A minibinder against archaeal ribosomal protein S9

The target is archaeal 30S ribosomal protein S9, a component of the small ribosomal subunit. The site is a stretch of strand, loop and helix, met here by a helical minibinder of 83 residues.

Target sequence: MAQALRVDPYKTVFVGKRKEAVARLKVERGQGRVMINGMPVELIGNWVVREKILVPLRLAEEVWRTHNFYINVQGGGIMGQADACAIAIARAIVAIDPDLKPVIERYDYHLLSGDPRRTEPKKPNRRSARRFKQKSYR

Starting binder sequence: GEFNEMVRSLAKKYTVKELKRFTRRALRIIGAEIRELERSAESEEEYEELRRLKRKRRNLRRFLRALEEHGDPLAYIFFYGNQ

Backbone model:
Amino acid sequence: MAQALRVDPYKTVFVGKRKEAVARLKVERGQGRVMINGMPVELIGNWVVREKILVPLRLAEEVWRTHNFYINVQGGGIMGQADACAIAIARAIVAIDPDLKPVIERYDYHLLSGDPRRTEPKKPNRRSARRFKQKSYR
Amino acid sequence: GEFNEMVRSLAKKYTVKELKRFTRRALRIIGAEIRELERSAESEEEYEELRRLKRKRRNLRRFLRALEEHGDPLAYIFFYGNQ
């Protein structure tokens, strides 16, 4: 049976992970808000952290201008958290506009590497951990 | 410069009421960071970071003042943006 539907980005939680850091992102149509743990990204004190988070959005300005991004991030250190956020954002951008995938990959392949599955919300997929490691476990 | 661009970006996206709340929270966070660094700083790099944090705190205080006194985030740029 065919695995059915495209991911609806507006009903999906996008996850980015880097070392111990885990970012969980929800996206909605909007006017370009980017909020990290309840604070606008513009008000984050460390400019290096802020720029790491914003890189994927700068590659996708139209998506950024028309959407709001709400991210909860926890675990790891501050630079790992910034990376986790950027990964989650990149995944959301590609779900919204798949034509941007080559653009993001060309800039930084790591932002989209390790994405496990889009068509199996509750089951592992093969291009992810479940298919990556032969199914001879048990 | 960079703070002015932050103000312009925030002004497009958030209400004055939201910006007051976020700015007050940002001031609490940076205040704690400054107090910790004042207690622990020993190297020139740490003293430079302390100076940078204090400048940012000053700019955030001015931004909050613009919001409170003028109800307009862009008033920050008008009154303080060339300093």
């Amino acid at each position: 049976m065919a695995q059915a539907l495209r991911v609806d980005p507006y009903k999906t939680v996008f996850v980015g992970k880097r070392k111990e850091a885990v970012a969980r992102l929800k996206v909605e149509r909007g006017q370009g808000r980017v909020m990290i743990n309840g604070m606008p990204v513009e008000l984050i004190g460390n400019w290096v952290v802020r720029e790491k988070i914003l890189v994927p959005l700068r590659l996708a300005e139209e998506v950024w201008r028309t959407h709001n991004f709400y991210i909860n991030v926890q675990g790891g250190g501050i630079m790992g958290q910034a990376d986790a956020c950027a990964i989650a954002i990149a995944r959301a951008i590609v779900a919204i506009d798949p034509d941007l995938k080559p653009v993001i990959e060309r800039y930084d392949y790591h932002l989209l590497s390790g994405d496990p599955r889009r068509t199996e919300p509750k089951k592992p997929n093969r291009r992810s951990a479940r298919r990556f490691k032969q199914k001879s476990y048990r | 410069g960079e703070f002015n661009e932050m103000v312009r970006s925030l002004a497009k996206k958030y209400t004055v009421k939201e910006l007051k709340r976020f700015t007050r929270r940002a001031l609490r966070i940076i205040g704690a960071e400054i107090r910790e660094l004042e207690r622990s700083a020993e190297s020139e790099e740490e003293y430079e970071e302390l100076r940078r944090l204090k400048r940012k705190r000053r700019n955030l205080r001015r931004f909050l003042r613009a919001l409170e006194e003028h109800g307009d985030p862009l008033a920050y740029i008008f009154f303080y943006g060339n300093q």

Most of the site lies between target Q31 and R50. At the start, the binder's first helix lays M6, S9 and L10 against target E42 and L43, with K13 beside target Q31, G32 and R33. Binder Y14, in the following loop, rests on target R33, M35 and P40. The second helix contributes E18, F22, R25 and A26, and the third K56. All structures and binding changes described here are a computational model's predictions, not experimental observations.

The first design combines K13->M and R25->Q, and predicted affinity is essentially unchanged. Methionine stays against target Q31, G32 and R33 but gives up the lysine's salt bridge to target E42. Glutamine still touches target M39, without the arginine's hydrogen bonds to the backbone of N37 and G38. Elsewhere, binder I29 and I30 gain packing while E2 and S9 lose polar contacts, so gains and losses may cancel. The starting design stays in place.

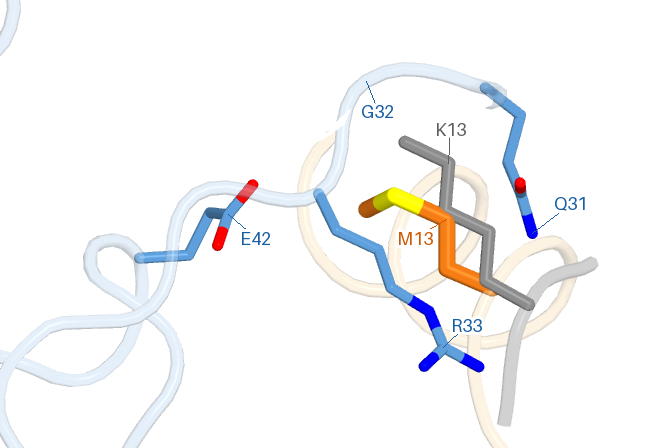
K13->M beside target Q31, G32, R33 and E42, with the old binder laid onto the new pose, the old side chain gray, the new one orange and target residues blue. Only one of the repeated predictions is pictured each time, with dashes for its possible hydrogen bonds; some don't hold up in repeat predictions, and the text doesn't count them.

E2->Y, in the first helix, is predicted to be neutral. The glutamate forms a salt bridge with target R50, whereas tyrosine finds no lasting partner. That bridge appears to contribute little, and the substitution is not kept.

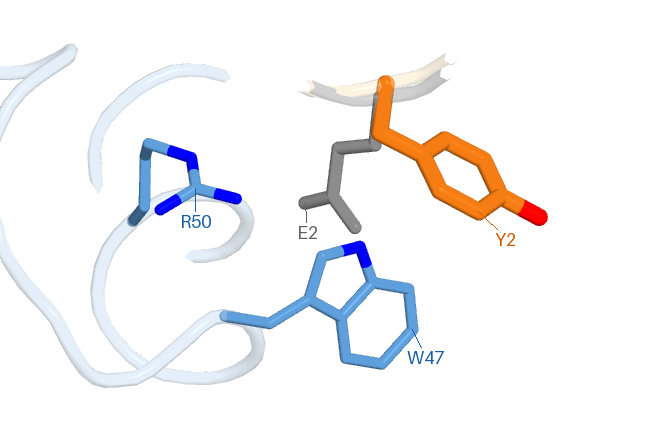
E2->Y with target W47 and R50.

With K13->L and T23->V together, computed binding goes up. Leucine lies along target Q31, G32 and R33 and retains the backbone hydrogen bond to R33, though the salt bridge to E42 is gone. In the second helix, valine only grazes target L43, as threonine did. Both substitutions add nonpolar surface, which may suit these partly covered positions, but their effects cannot be separated. This becomes the best design so far.

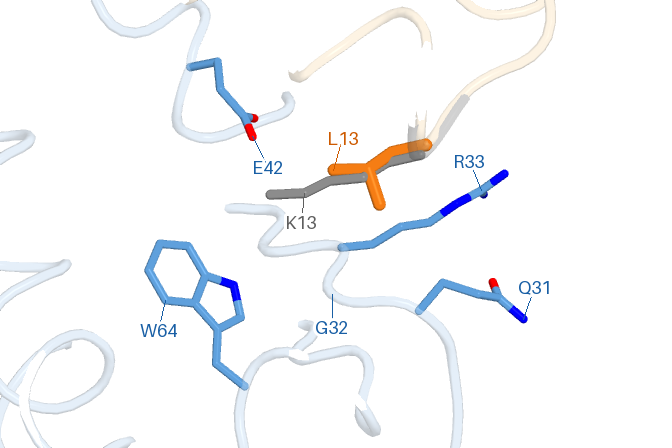
K13->L with target Q31, G32, R33, E42 and W64.

The next design carries Y14->G and F22->E, and it is far less likely to bind, by the model. Before the change, the tyrosine covers target R33 and P40, and the phenylalanine covers M35, M39 and P40. Afterward the binder cannot be placed reliably. Stripping both rings from a largely hydrophobic patch and adding a charge is a plausible cause, and the pair is dropped.

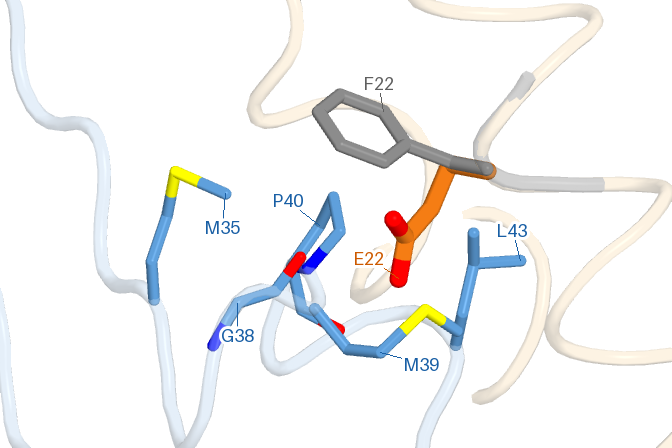
F22->E, laid onto the earlier design's pose, with target M35, G38, M39, P40 and L43.

L60->W, in the third helix, comes out behind in the prediction. Leucine scarcely reaches target L43, while tryptophan packs against it, and binder K56 no longer sits near the like charge of target R50. Both changes look favorable, so the contacts do not explain the result. L60 stays.

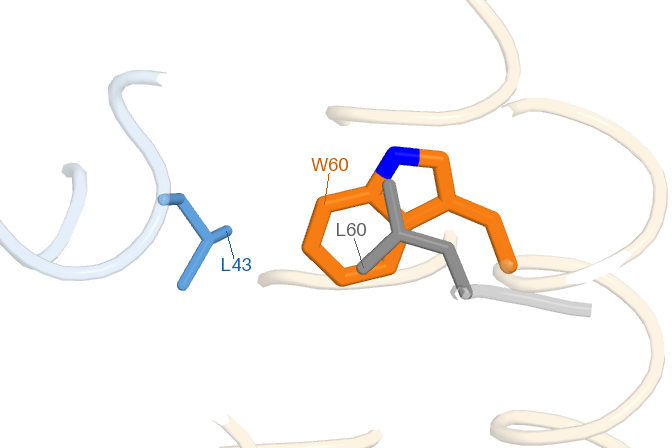
L60->W with target L43.

Pairing M6->N with L13->Y leaves computed binding about level. Asparagine loses the methionine's contact with target L43 but remains on E42 and hydrogen bonds to its backbone. Tyrosine reproduces the leucine's contacts with target Q31, G32 and R33, which suggests that position 13 has room for a ring. Neither substitution is carried forward.

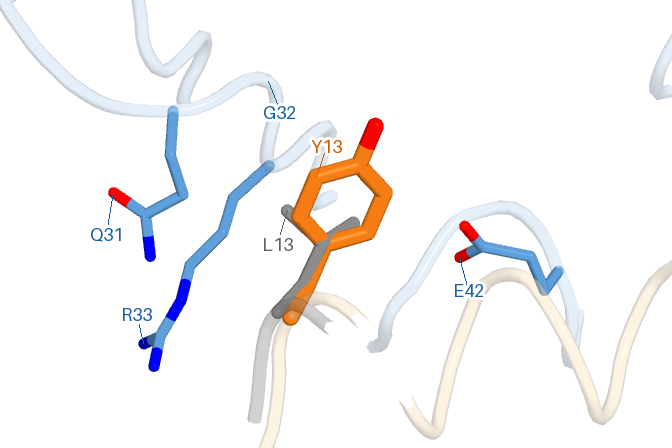
L13->Y with target Q31, G32, R33 and E42.

On its own, R25->Q makes no appreciable difference to predicted affinity. The hydrogen bonds to the backbone of target N37 and G38 disappear, while packing against M39 persists. Surface hydrogen bonds compete with water, which may be why these are worth so little. The best design so far keeps R25.

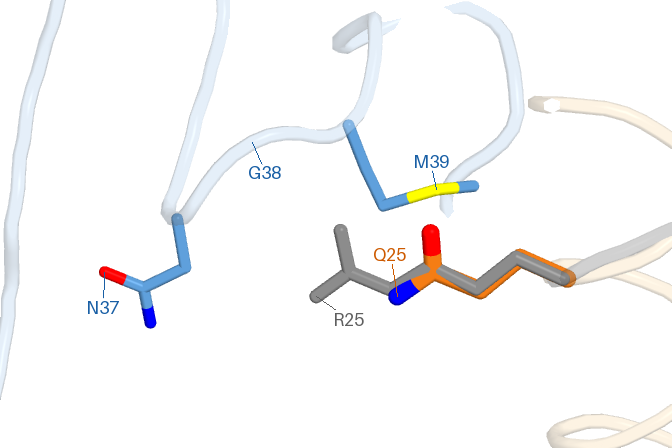
R25->Q with target N37, G38 and M39.

When K12->R and F22->L are made together, predicted affinity increases. The lysine has no stable contact, but arginine reaches the backbone of target Q31 with a hydrogen bond, despite approaching the positive charge of target R65. Leucine keeps the phenylalanine's contact with target P40 and gives up M35 and M39. Meanwhile binder A26 settles against target M39 and L43, binder R52 meets target W47, and binder L10 leaves target P40. The smaller side chain may let the second helix seat differently, though the new hydrogen bond could also be responsible. Both substitutions enter the best design so far.

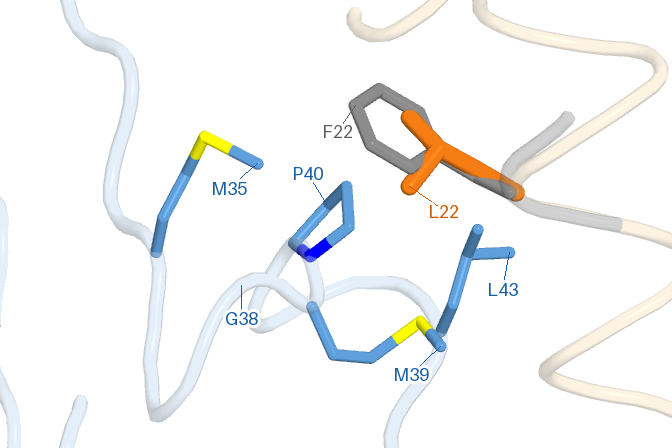
F22->L with target M35, G38, M39, P40 and L43.

Y14->E with K56->V is predicted to be strongly deleterious. The tyrosine had covered target R33, M35 and P40, while the lysine had lain against target L43 and hydrogen bonded to the backbone of E42 and I44. The model finds no dependable arrangement for the new design, so there are no new contacts to compare. Either loss could matter, and both substitutions are discarded.

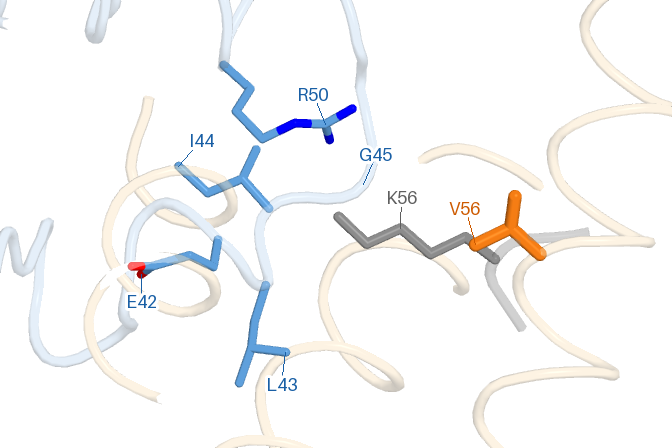
K56->V, laid onto the earlier design's pose, with target E42, L43, I44, G45 and R50.

With Y14->D alone, computed binding goes down sharply. Again no bound position can be trusted, and here a single substitution accounts for it. An acid might seem a natural partner for target R33, but aspartate is short and offers little to M35 and P40. The likely need is for a broad ring that spans these residues, so Y14 is retained.

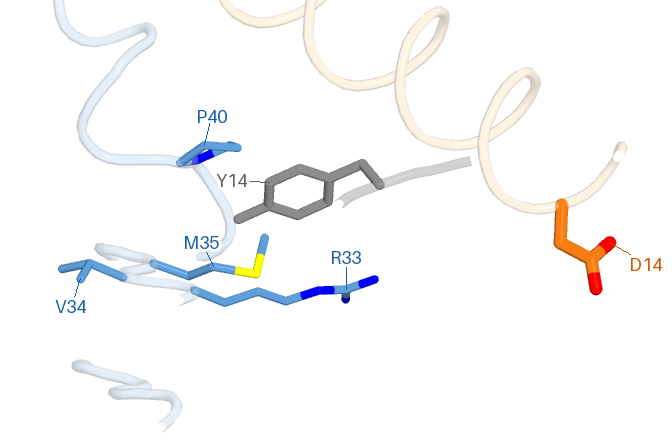
Y14->D, laid onto the earlier design's pose, with target R33, V34, M35 and P40.

After L13->N, predicted affinity decreases. Asparagine keeps the backbone hydrogen bond and packing with target R33 but no longer covers Q31 and G32. Binder R12 also loses its hydrogen bond to target Q31, and binder M6 its contact with target L43. A small polar side chain seems to support this edge of the interface less well than leucine, which stays.

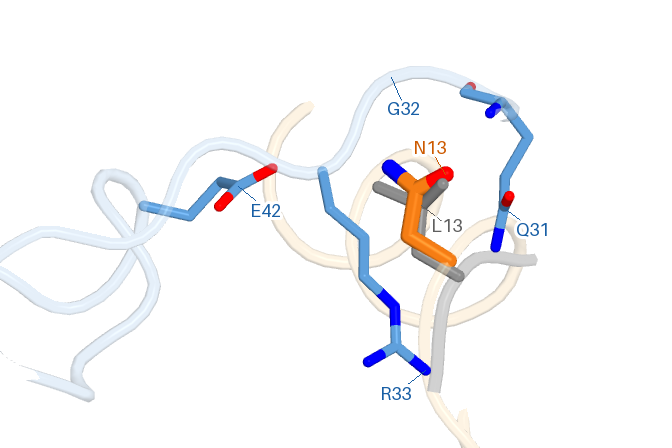
L13->N with target Q31, G32, R33 and E42.

The design with E18->Y is less likely to bind, by the model. Glutamate in the second helix forms a salt bridge with target R33, whereas tyrosine merely brushes R33 and M35. Unlike the bridge made by binder E2, this one appears to matter, perhaps because it steadies an arginine on which binder L13 and Y14 also rest. E18 is kept.

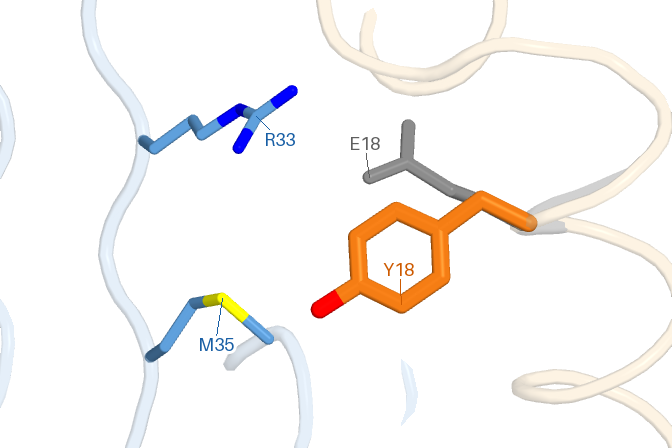
E18->Y with target R33 and M35.

R25->Q combined with A26->L comes out behind in the prediction. Glutamine again forfeits the hydrogen bonds to target N37 and G38. Leucine touches target M39 and L43 as alanine did, but the binder shifts. Its first two helices gain some packing, while R52 and L53 in the third lose target W47 and G45. Since R25->Q was neutral in an earlier background, extra bulk at position 26 is the likelier cause, although it is not tested alone. Neither is adopted.

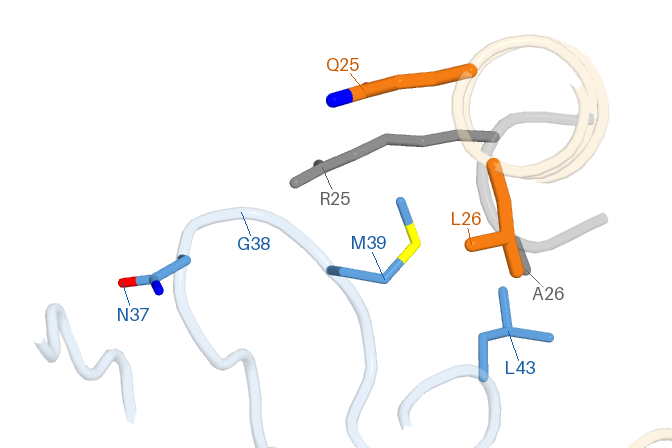
R25->Q and A26->L with target N37, G38, M39 and L43.

E49->M, in the third helix, is predicted to be beneficial. Glutamate only skims target G45, N46 and W47, while methionine packs against N46 and W47. A flexible, nonpolar side chain probably suits the tryptophan ring better than a carboxylate, which prefers to remain in water. M49 joins the best design so far.

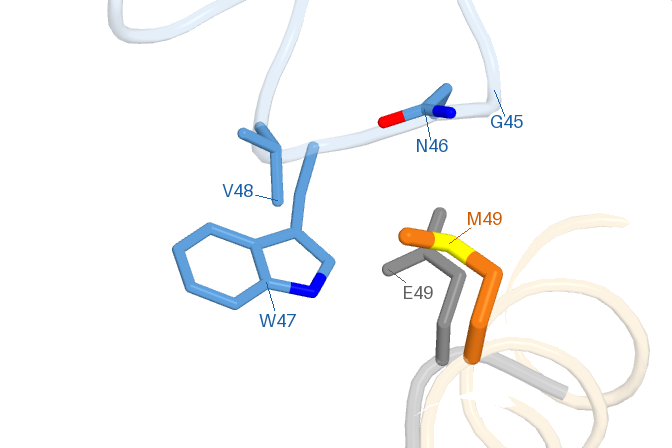
E49->M with target G45, N46, W47 and V48.

For M6->N with Y14->R, predicted affinity decreases steeply. Methionine had rested on target E42 and L43, and tyrosine on R33, M35 and P40, but the altered binder has no convincing placement. M6->N was tolerated in an earlier pair, so suspicion falls on the arginine, which removes the ring and would bring a positive charge near target R33. The design is set aside.

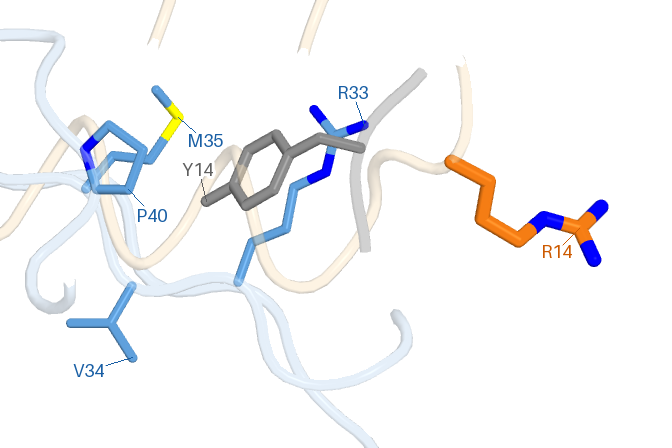
Y14->R, laid onto the earlier design's pose, with target R33, V34, M35 and P40.

K56->F comes out about even in the prediction. Phenylalanine exchanges the lysine's hydrogen bonds to the backbone of target E42 and I44 for packing along L43, I44 and G45, and removes the like charge near target R50. Binder E2 and M6 now reach R50, while binder A26 loses target L43. The polar and nonpolar arrangements seem to be of similar value, and K56 remains.

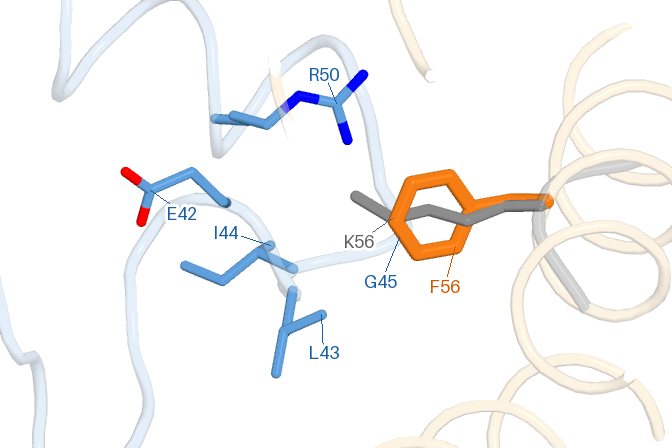
K56->F, with the old binder laid onto the new pose, beside target E42, L43, I44, G45 and R50.

Making M6->A together with K56->F has little effect on computed binding. The ring again lies along target L43, I44 and G45, and alanine touches target E42 but not L43. Binder S9 and L10 gain packing as A26 and I30 lose some. A long side chain at position 6 looks dispensable, at least in this pairing, and the best design so far is unchanged.

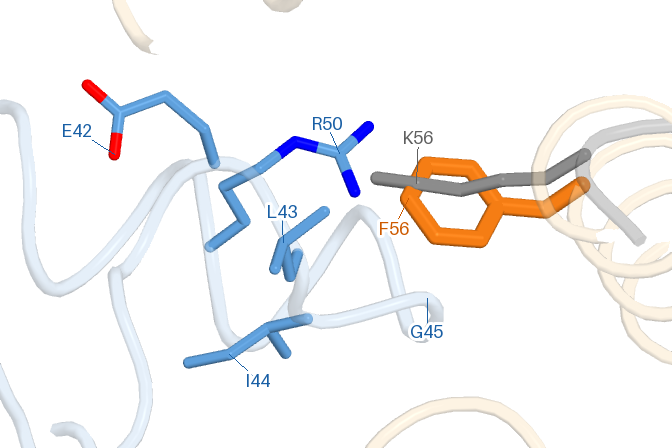
K56->F with target E42, L43, I44, G45 and R50.

R12->Q is predicted to be neutral. Glutamine makes only glancing contact with target Q31, losing the hydrogen bond to its backbone but also removing the charge near target R65. Binder S9 loses its hydrogen bond to target E42 as well. These effects may offset each other, and the result hints that F22->L mattered more in the earlier pair. R12 is kept.

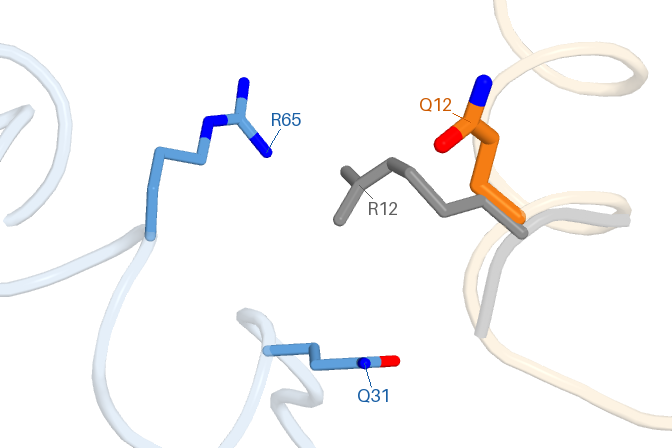
R12->Q with target Q31 and R65.

The best design overall carries K12->R, K13->L, F22->L, T23->V and E49->M. It comes out far ahead of the starting design in the prediction, and its interface is modelled with confidence.

Final binder sequence: GEFNEMVRSLARLYTVKELKRLVRRALRIIGAEIRELERSAESEEEYEMLRRLKRKRRNLRRFLRALEEHGDPLAYIFFYGNQ

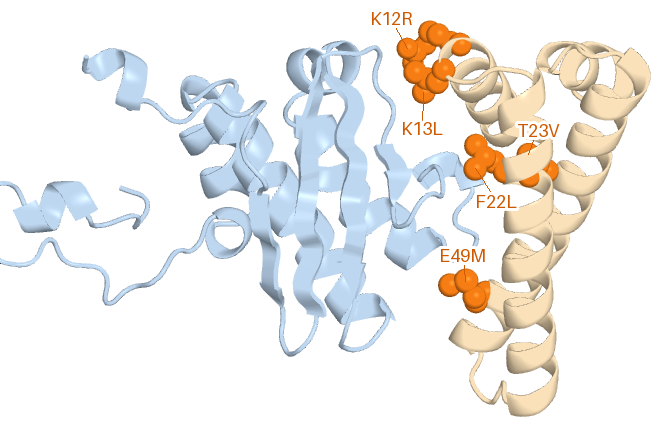
The whole final complex, with the target pale blue, the binder pale orange and side chains that differ from the start as orange spheres.

The predictions favor, above all, keeping tyrosine at binder position 14 across target R33, M35 and P40. Every design that replaces it, whether with glycine or a charged residue, loses a reliable pose, though other aromatic residues are untested. Around it they favor an acid at position 18 to pair with target R33, and a sizeable, mostly nonpolar side chain such as leucine at 13 to cover target Q31 and G32. In the second helix, the preferred combination is modest in size and hydrophobic, with L22, V23 and A26 facing target M39, P40 and L43. In the third, methionine at 49 is preferred to glutamate against target N46 and W47.

Binder positions 2, 6, 12, 25 and 56 tolerate the substitutions tried in designs that keep Y14 and A26, even when hydrogen bonds or a salt bridge are lost. Besides replacing Y14, the predictions argue against a small polar residue at 13, giving up the salt bridge at 18, tryptophan at 60 and, probably, added bulk at 26.